# Side-chain changes in a nanobody against a RelE/ParE family toxin

The target was a type II toxin-antitoxin system RelE/ParE family toxin from Verrucomicrobiota.

Target sequence: MREIVFYESDLGNKPVEEFLDNLDPAPRAKVVRTLELLRAQHIVPSKFWQKLSGTNLWELRVEYAGNIYRLLAATAKGNRVILVHGFQKKSQKTPRQDMEIAEQRQKGYLQTHGYL

Starting nanobody, numbered sequentially along the chain: QVQLVESGGGSVQAGGSLRLSCAASGQTFTIQALGWFRQAPGKEREGVAALQKLVEKTYYADSVKGRFTVSLDNAKNTVYLQMNSLKPEDTALYYCAAALSFSRIKLSPSAYDYWGQGTQVTVSA

In silico complex, binder last:
């Protein structure tokens, strides 16, 4: 069983919550339902939840009506899953940019909470 | 569409306890938070307690901390408010509310999208 945590910046910004709030209700609901599955189930199908090769990040991948919604996450002790970045496949940002944003937030979270 | 139905209100002497229930129905999978609000005659509606579903985080007004507890039964889609050590100042119409968004989920009425009809709580001295 995992604990889902939304990343919050030092200035109080909540980028993943804002990302979810900007989705239409139906895709938002599917992303949230998939997060509930991640929270409750020990084994989650790899099509929804994968570790990203060459990184310390995981990705939740949710498909709705031909669109792909992605949440990047860091893991921490206590079975915590820290959601650090959200984006859609047709985003203006490149995958590298999204990875860098997520890694920067992961670093910030771990420094504030003092461990890996 | 979400419908909310409160129950459990009533009259009690100061120092007593009551437990309010709020059953959610309809598209309950869209609910991100559930909250309790109250309104006394001639006063504005104020937040009492709230719970974020996904992260199971709770919020309380200062006036009720340590006396009131909000909880959720996910299987029944029912949120509860346990009210202990009741005071005459707690007398009000108590409302259940549901929010569909994550941002600004706290004790602000403007953050909530669906409302119940309310249940009366009366605390006599």
């Amino acid at each position: 069983m995992r604990e889902i945590v939304f990343y919050e910046s030092d200035l109080g910004n909540k980028p993943v919550e804002e990302f979810l709030d900007n989705l239409d209700p139906a895709p938002r609901a599917k992303v949230v339902r998939t997060l509930e599955l991640l929270r409750a189930q020990h084994i989650v199908p790899s099509k929804f939840w994968q570790k990203l090769s060459g990184t310390n990040l995981w990705e939740l991948r949710v498909e709705y009506a031909g669109n792909i919604y992605r949440l990047l996450a860091a893991t921490a002790k206590g079975n915590r899953v820290i959601l650090v970045h959200g984006f859609q496949k047709k985003s203006q940002k490149t995958p590298r940019q999204d990875m860098e944003i997520a890694e920067q937030r992961q670093k910030g979270y771990l420094q504030t909470h003092g461990y890996l | 569409q979400v419908q909310l139905v409160e129950s459990g209100g009533g009259s009690v002497q100061a120092g007593g306890s009551l437990r309010l229930s709020c059953a959610a129905s309809g598209q309950t999978f869209t609910i991100q938070a559930l909250g309790w609000f109250r309104q006394a005659p001639g006063k504005e509606r104020e937040g009492v307690a709230a719970l974020q579903k996904l992260v199971e985080k709770t919020y309380y007004a200062d006036s009720v901390k340590g006396r009131f507890t909000v909880s959720l039964d996910n299987a029944k889609n029912t949120v509860y408010l346990q009210m202990n050590s009741l005071k005459p100042e707690d007398t009000a119409l108590y409302y259940c509310a549901a929010a569909l968004s994550f941002s600004r989920i706290k004790l602000s009425p403007s953050a909530y999208d669906y409302w119940g009809q309310g249940t009366q709580v009366t605390v006599s001295a």

Every structure and every effect on binding described here was predicted by computation, and none was measured.

## CDR2 and CDR3 around target F6

Grafting L54R onto the starting design greatly loosened its predicted grip on the target. Binder L54, in CDR2, had rested against target I4, F6 and L35, with a backbone hydrogen bond to target R39. The arginine candidate could not be placed reliably, plausibly because a long, charged side chain suited this hydrophobic patch poorly.

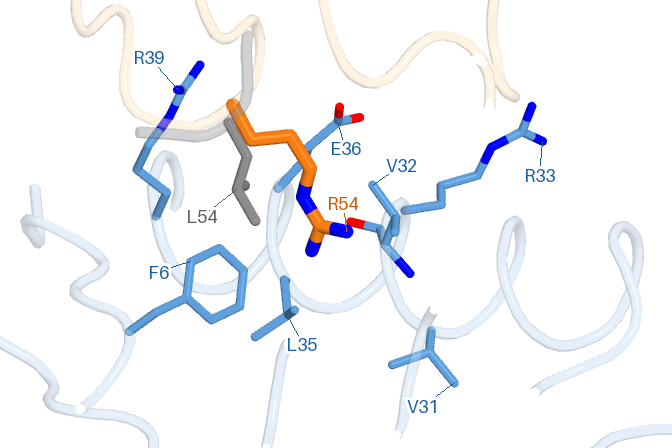
L54R overlaid on the earlier pose near target F6, L35 and R39, with the old side chain gray, the new one orange and target residues blue. Each close-up shows one of several predicted models, with close polar atoms joined by dashes; the description keeps to bonds found in a majority of the models.

The predicted affinity of E56N+F102W was severely compromised. Binder E56 had formed a salt bridge with target R39, while F102, in CDR3, had lain against target F6, E17, L20 and V32. No dependable pose emerged, so the loss of the acid could not be separated from possible crowding by tryptophan.

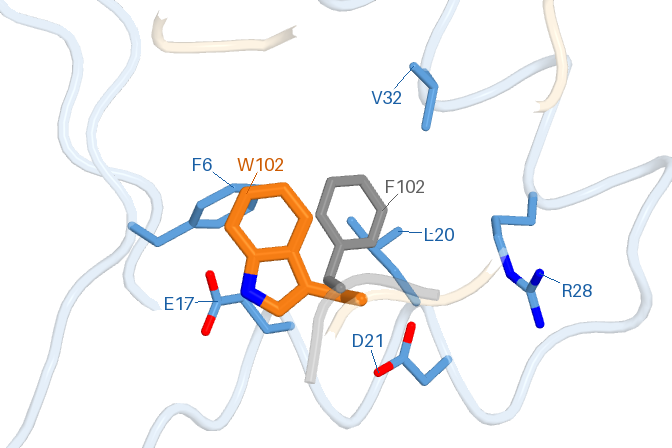
F102W overlaid on the earlier pose among target F6, E17, L20 and V32.

The sequence containing V55T+S101F+F102L was predicted to bind more tightly and became the running best. Binder T55 kept valine's contact with target F6. Whereas S101 had only grazed target D21, F101 lay against both D21 and R28. The smaller L102 gave up target V32 but retained F6, E17, L20 and a backbone hydrogen bond to D21. Binder L54 also gained target E36, and binder S103 gained target E17. The broader packing at 101 offered a plausible explanation, although no mutation was tested alone.

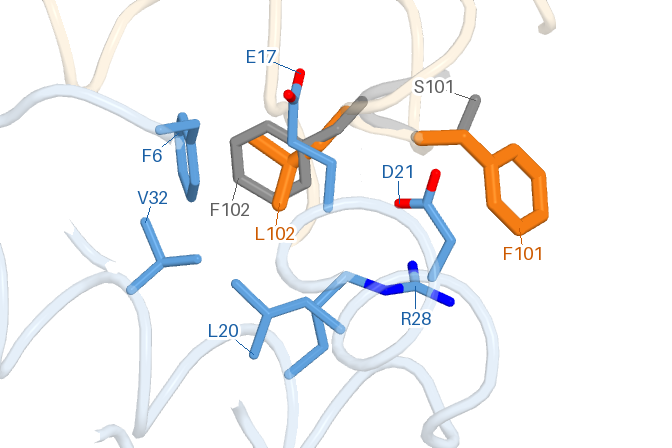
F102L and S101F beside target F6, E17, L20, D21 and R28.

Adding L54R+F101G to the running best loosened its modelled grip sharply and left no trustworthy pose. Binder L54 had contacted target F6, L35 and E36, and F101 had covered target D21 and R28. Arginine had already been damaging alone, and glycine may have compounded the loss by removing the ring and making CDR3 more flexible.

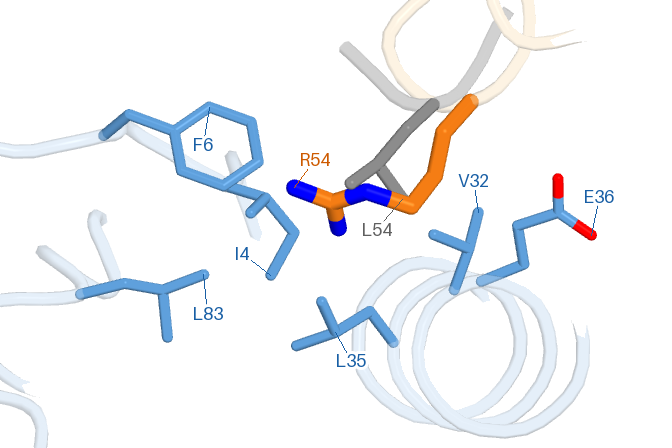
L54R superimposed on the earlier pose near target I4, F6, L35 and E36.

For L54I+L102S, computed affinity fell steeply, and the binder's position became uncertain. The two leucines had shared target F6, with L102 also reaching target E17 and L20. Serine probably offered too little nonpolar surface to replace leucine, although isoleucine, which branches closer to the backbone, may also have fitted badly.

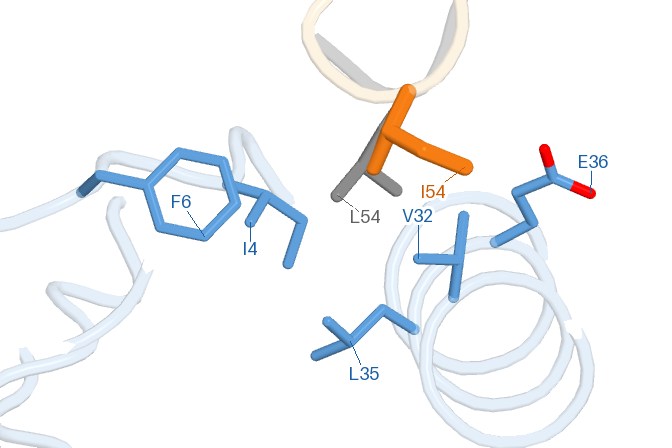
L54I overlaid on the earlier pose beside target I4, F6 and L35.

## CDR1 and CDR3 around target R28

The candidate containing F29L+Q32L was predicted to bind more loosely. In CDR1, F29 had rested on target A29, whereas L29 found no lasting partner. Binder L32 settled against target V32, which glutamine had only brushed, but binder S103 lost its packing with target E17. The new hydrophobic contact apparently failed to make up for these losses.

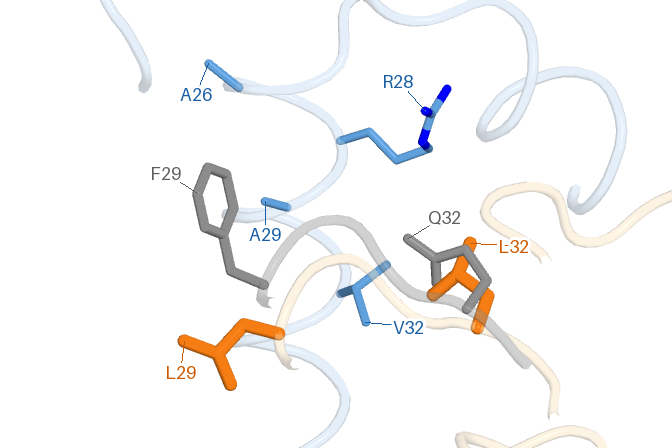
Q32L and F29L near target R28, A29 and V32.

Grafting T30V+F101W onto the running best left its predicted grip about the same, and the pair was not retained. Binder V30 lacked threonine's marginal contact with target P25, and W101 kept target D21 but lost R28. Elsewhere, binder T55 gained target I4. In this pairing, the larger ring brought no evident advantage.

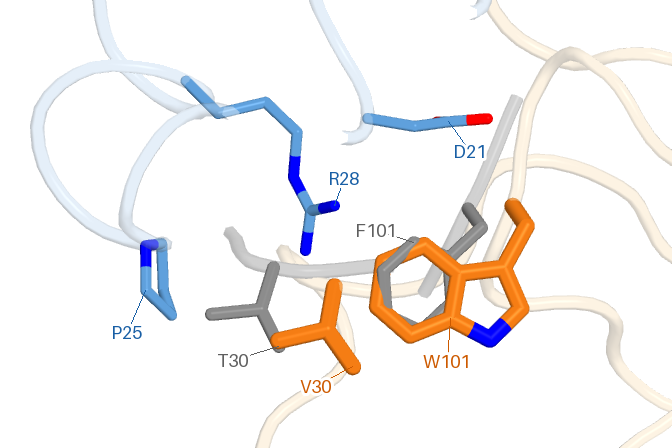
F101W and T30V beside target D21, P25 and R28.

Expected affinity for Q32W+F101H was severely compromised. Binder W32 packed against target L20, R28 and V32, going well beyond glutamine's light touch, while H101 exchanged phenylalanine's packing on target D21 and R28 for a hydrogen bond to D21. The lost packing may have mattered, or the bulky tryptophan may have strained the fit despite its added contacts.

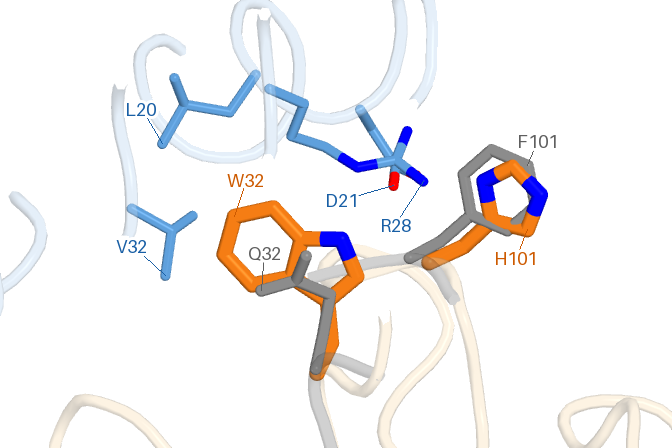
Q32W and F101H among target L20, D21, R28 and V32.

## The charged residues bordering the hydrophobic patch

The sequence containing S103A bound more tightly in the predictions and became the running best. Binder S103 had packed against target E17 and E18 and formed both side-chain and backbone hydrogen bonds with target D21. Alanine kept the E17 packing and the backbone bond to D21, and added a backbone bond to target K14. The hydroxyl was therefore dispensable, and its removal perhaps let the loop sit more favorably.

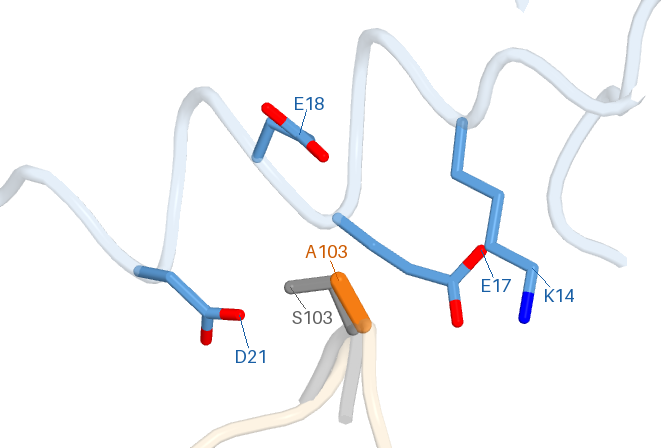
S103A beside target K14, E17, E18 and D21.

Introducing L102Y+A103P greatly weakened the computed grip, and no reliable complex was obtained. Binder L102 and A103 had both made backbone hydrogen bonds to target D21. Proline lacks an amide hydrogen and restricts the backbone, so it may have disrupted that arrangement, while tyrosine may have been too large or polar for the site beside target F6 and L20.

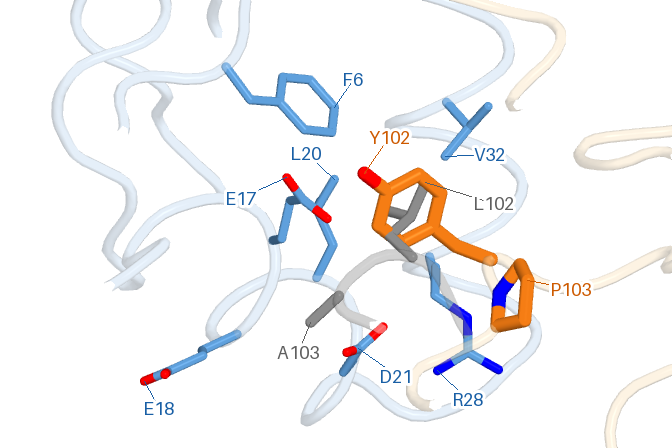
L102Y and A103P near target F6, E17, L20 and D21.

Predicted affinity for Q32N+E56R was improved, and both mutations were carried forward. Binder N32, like glutamine, only skimmed target R28 and V32. The charge reversal at 56 replaced a salt bridge to target R39 with one to target E36, despite bringing the arginine near the positive R39. Binder L54 meanwhile gained target I4 and lost V32. The new ion pair may have seated CDR2 better, but its effect was not isolated.

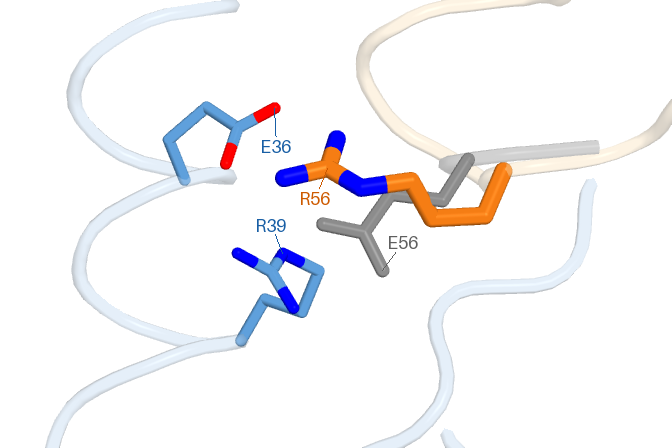
E56R with target E36 and R39.

## CDR3 against target F6, E17 and L20

The sequence containing L102R was predicted to bind far more loosely. Binder L102 had fitted against target F6, E17 and L20, and its replacement yielded no credible pose. Although the acidic target E17 and D21 were close, the result suggested that this site depended on nonpolar packing more than on complementary charge.

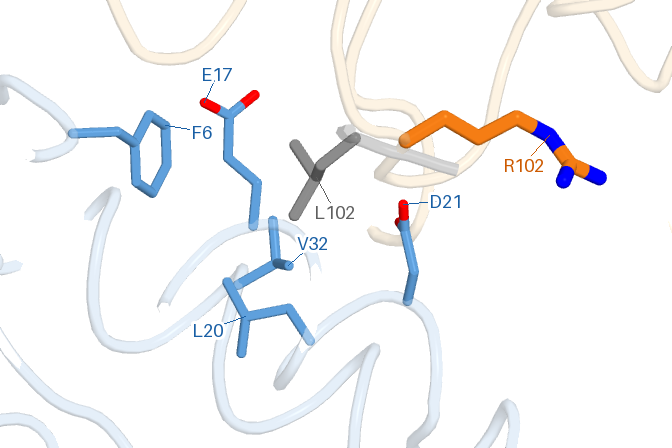
L102R among target F6, E17, L20 and D21.

Grafting T55L+L102K onto the running best drastically loosened its modelled grip. Binder T55 and L102 had both touched target F6, and the new contacts could not be established. A charge at 102 was the likelier cause, given the arginine result, though crowding by leucine at 55 could not be excluded.

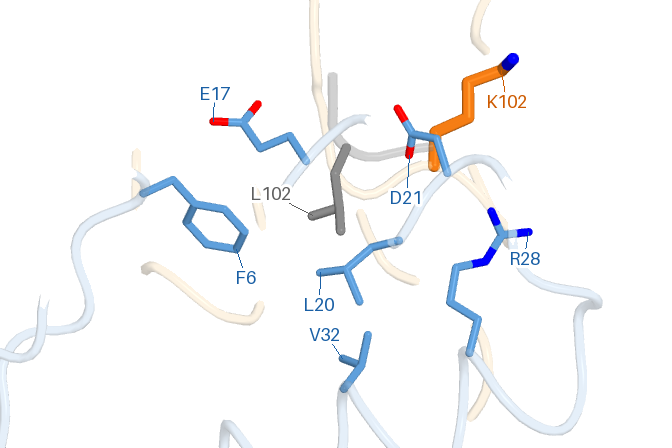
L102K beside target F6, E17, L20 and D21.

Computed affinity for L102D was severely compromised, again without a dependable pose. Aspartate probably sacrificed leucine's packing against target F6 and L20 while bringing a negative charge toward target E17 and D21. Charges of both signs had thus been damaging as single mutations here.

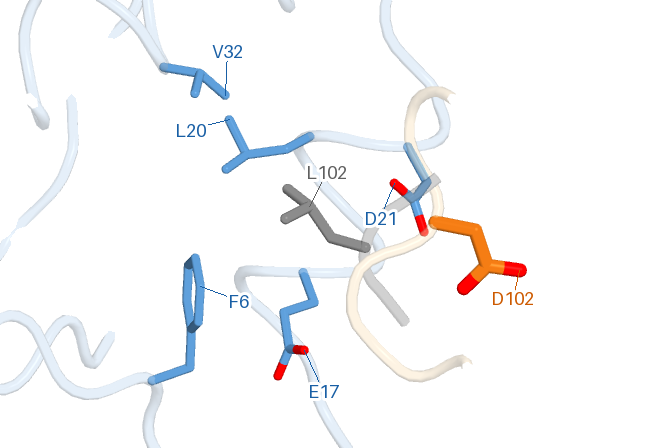
L102D overlaid on the earlier pose near target F6, E17, L20 and D21.

## CDR2 and the neighboring loops

The candidate containing Q52F+R56N was expected to bind more loosely. Binder F52 packed against target F6, which glutamine had scarcely reached, but N56 lost the salt bridge to target E36 and only grazed R39. New backbone hydrogen bonds from binder K53 and L54 to target R39 did not rescue the candidate, consistent with a useful role for that salt bridge.

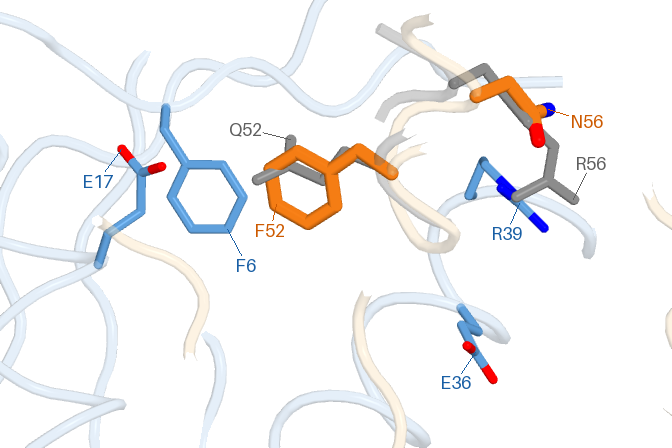
Q52F and R56N near target F6, E17, E36 and R39.

Adding Q52M+A103S left the predicted grip essentially unchanged, and the running best stood. Binder M52 stayed as peripheral to target F6 and E17 as glutamine had been. S103 recovered its side-chain hydrogen bond to target D21 and lost the backbone bond to K14, while binder R56 gained packing on target R39. Either methionine offset the return to serine, or alanine's earlier advantage depended on the surrounding sequence; the contacts did not settle this.

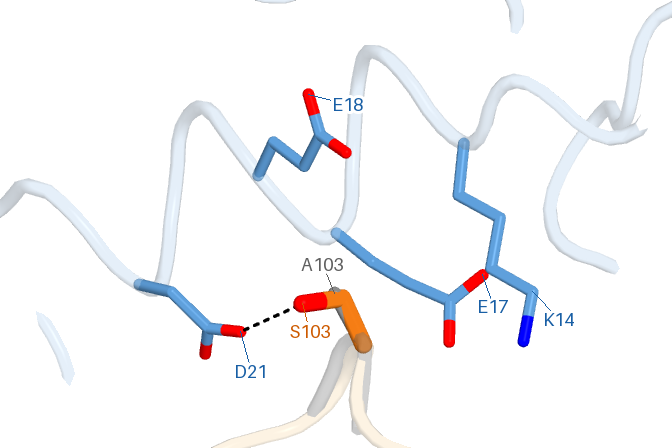
A103S beside target K14, E17, E18 and D21.

For L54Y+R56N+F101L, modelled affinity dropped sharply. Binder Y54 left target I4, F6 and L35 for V32 and R33, keeping only E36. N56 lost the salt bridge to target E36, L101 kept target D21 but not R28, and binder L102 lost target F6. Tyrosine may have been too bulky for leucine's site, but the concurrent losses prevented a single attribution.

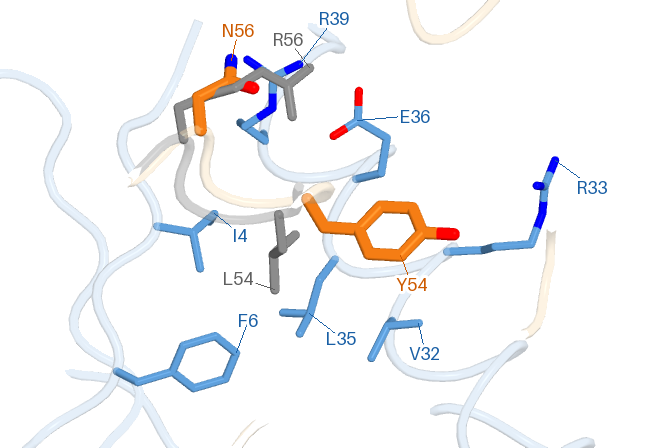
L54Y and R56N among target F6, V32, R33, E36 and R39.

The sequence containing A33V+A99G was predicted to bind more tightly and became the running best. Neither position, in CDR1 and CDR3 respectively, made sustained contact with the target before or after. Elsewhere, binder Q52 gained a hydrogen bond to target E17, R56 gained packing on target R39, and L100 regained the starting design's backbone hydrogen bond to target R28. The benefit was presumably indirect, arising from altered loop packing or flexibility.

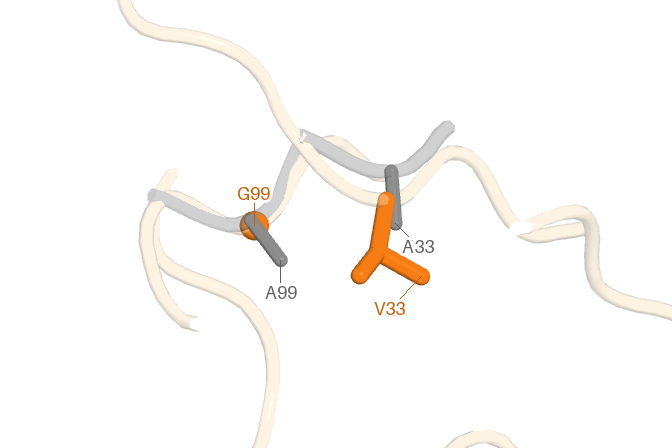
A33V and A99G, with no target residue close enough to be drawn.

## The interface as a whole

The best design overall carried Q32N+A33V+V55T+E56R+A99G+S101F+F102L+S103A. It was predicted to bind far better than the starting nanobody, and its interface was modelled with confidence.

Final sequence: QVQLVESGGGSVQAGGSLRLSCAASGQTFTINVLGWFRQAPGKEREGVAALQKLTRKTYYADSVKGRFTVSLDNAKNTVYLQMNSLKPEDTALYYCAAGLFLARIKLSPSAYDYWGQGTQVTVSA

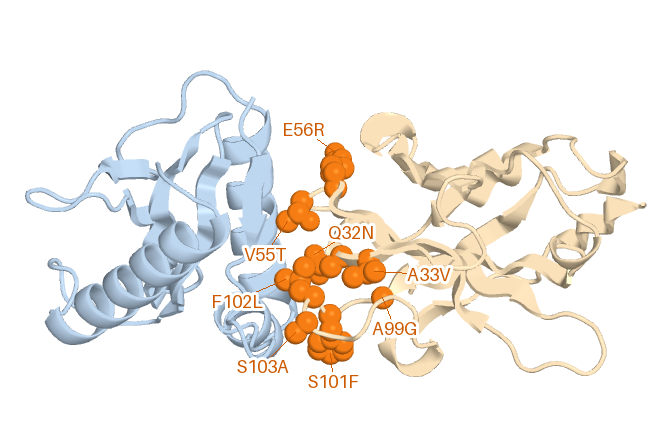
The whole final complex, with the target pale blue, the binder pale orange and side chains that differ from the start shown as orange spheres.

The predictions favored hydrophobic anchors converging on target F6. Leucine at binder 54 also covered target I4, L35 and E36, with T55 alongside it on I4 and F6. Leucine at binder 102, where phenylalanine had also been accommodated, reached target E17 and L20.

Around these anchors, the favored design placed phenylalanine at binder 101 against target D21 and R28, and at binder 29 against target A29. A small residue at 103, preferably alanine, suited a CDR3 held by backbone hydrogen bonds to target K14, D21 and R28. At the polar border, binder R56 paired with target E36, while binder Q52 and K106 engaged target E17, although K106 also lay near the like charge of target K14. Binder V33 and G99 together appeared to support the interface indirectly.

The predictions argued most directly against arginine at binder 54 and a charge of either sign at 102. Evidence from combined mutations also discouraged isoleucine or tyrosine at 54; serine, tyrosine or tryptophan at 102; proline at 103; leucine or tryptophan at 32; asparagine at 56; and smaller replacements for F29 or F101.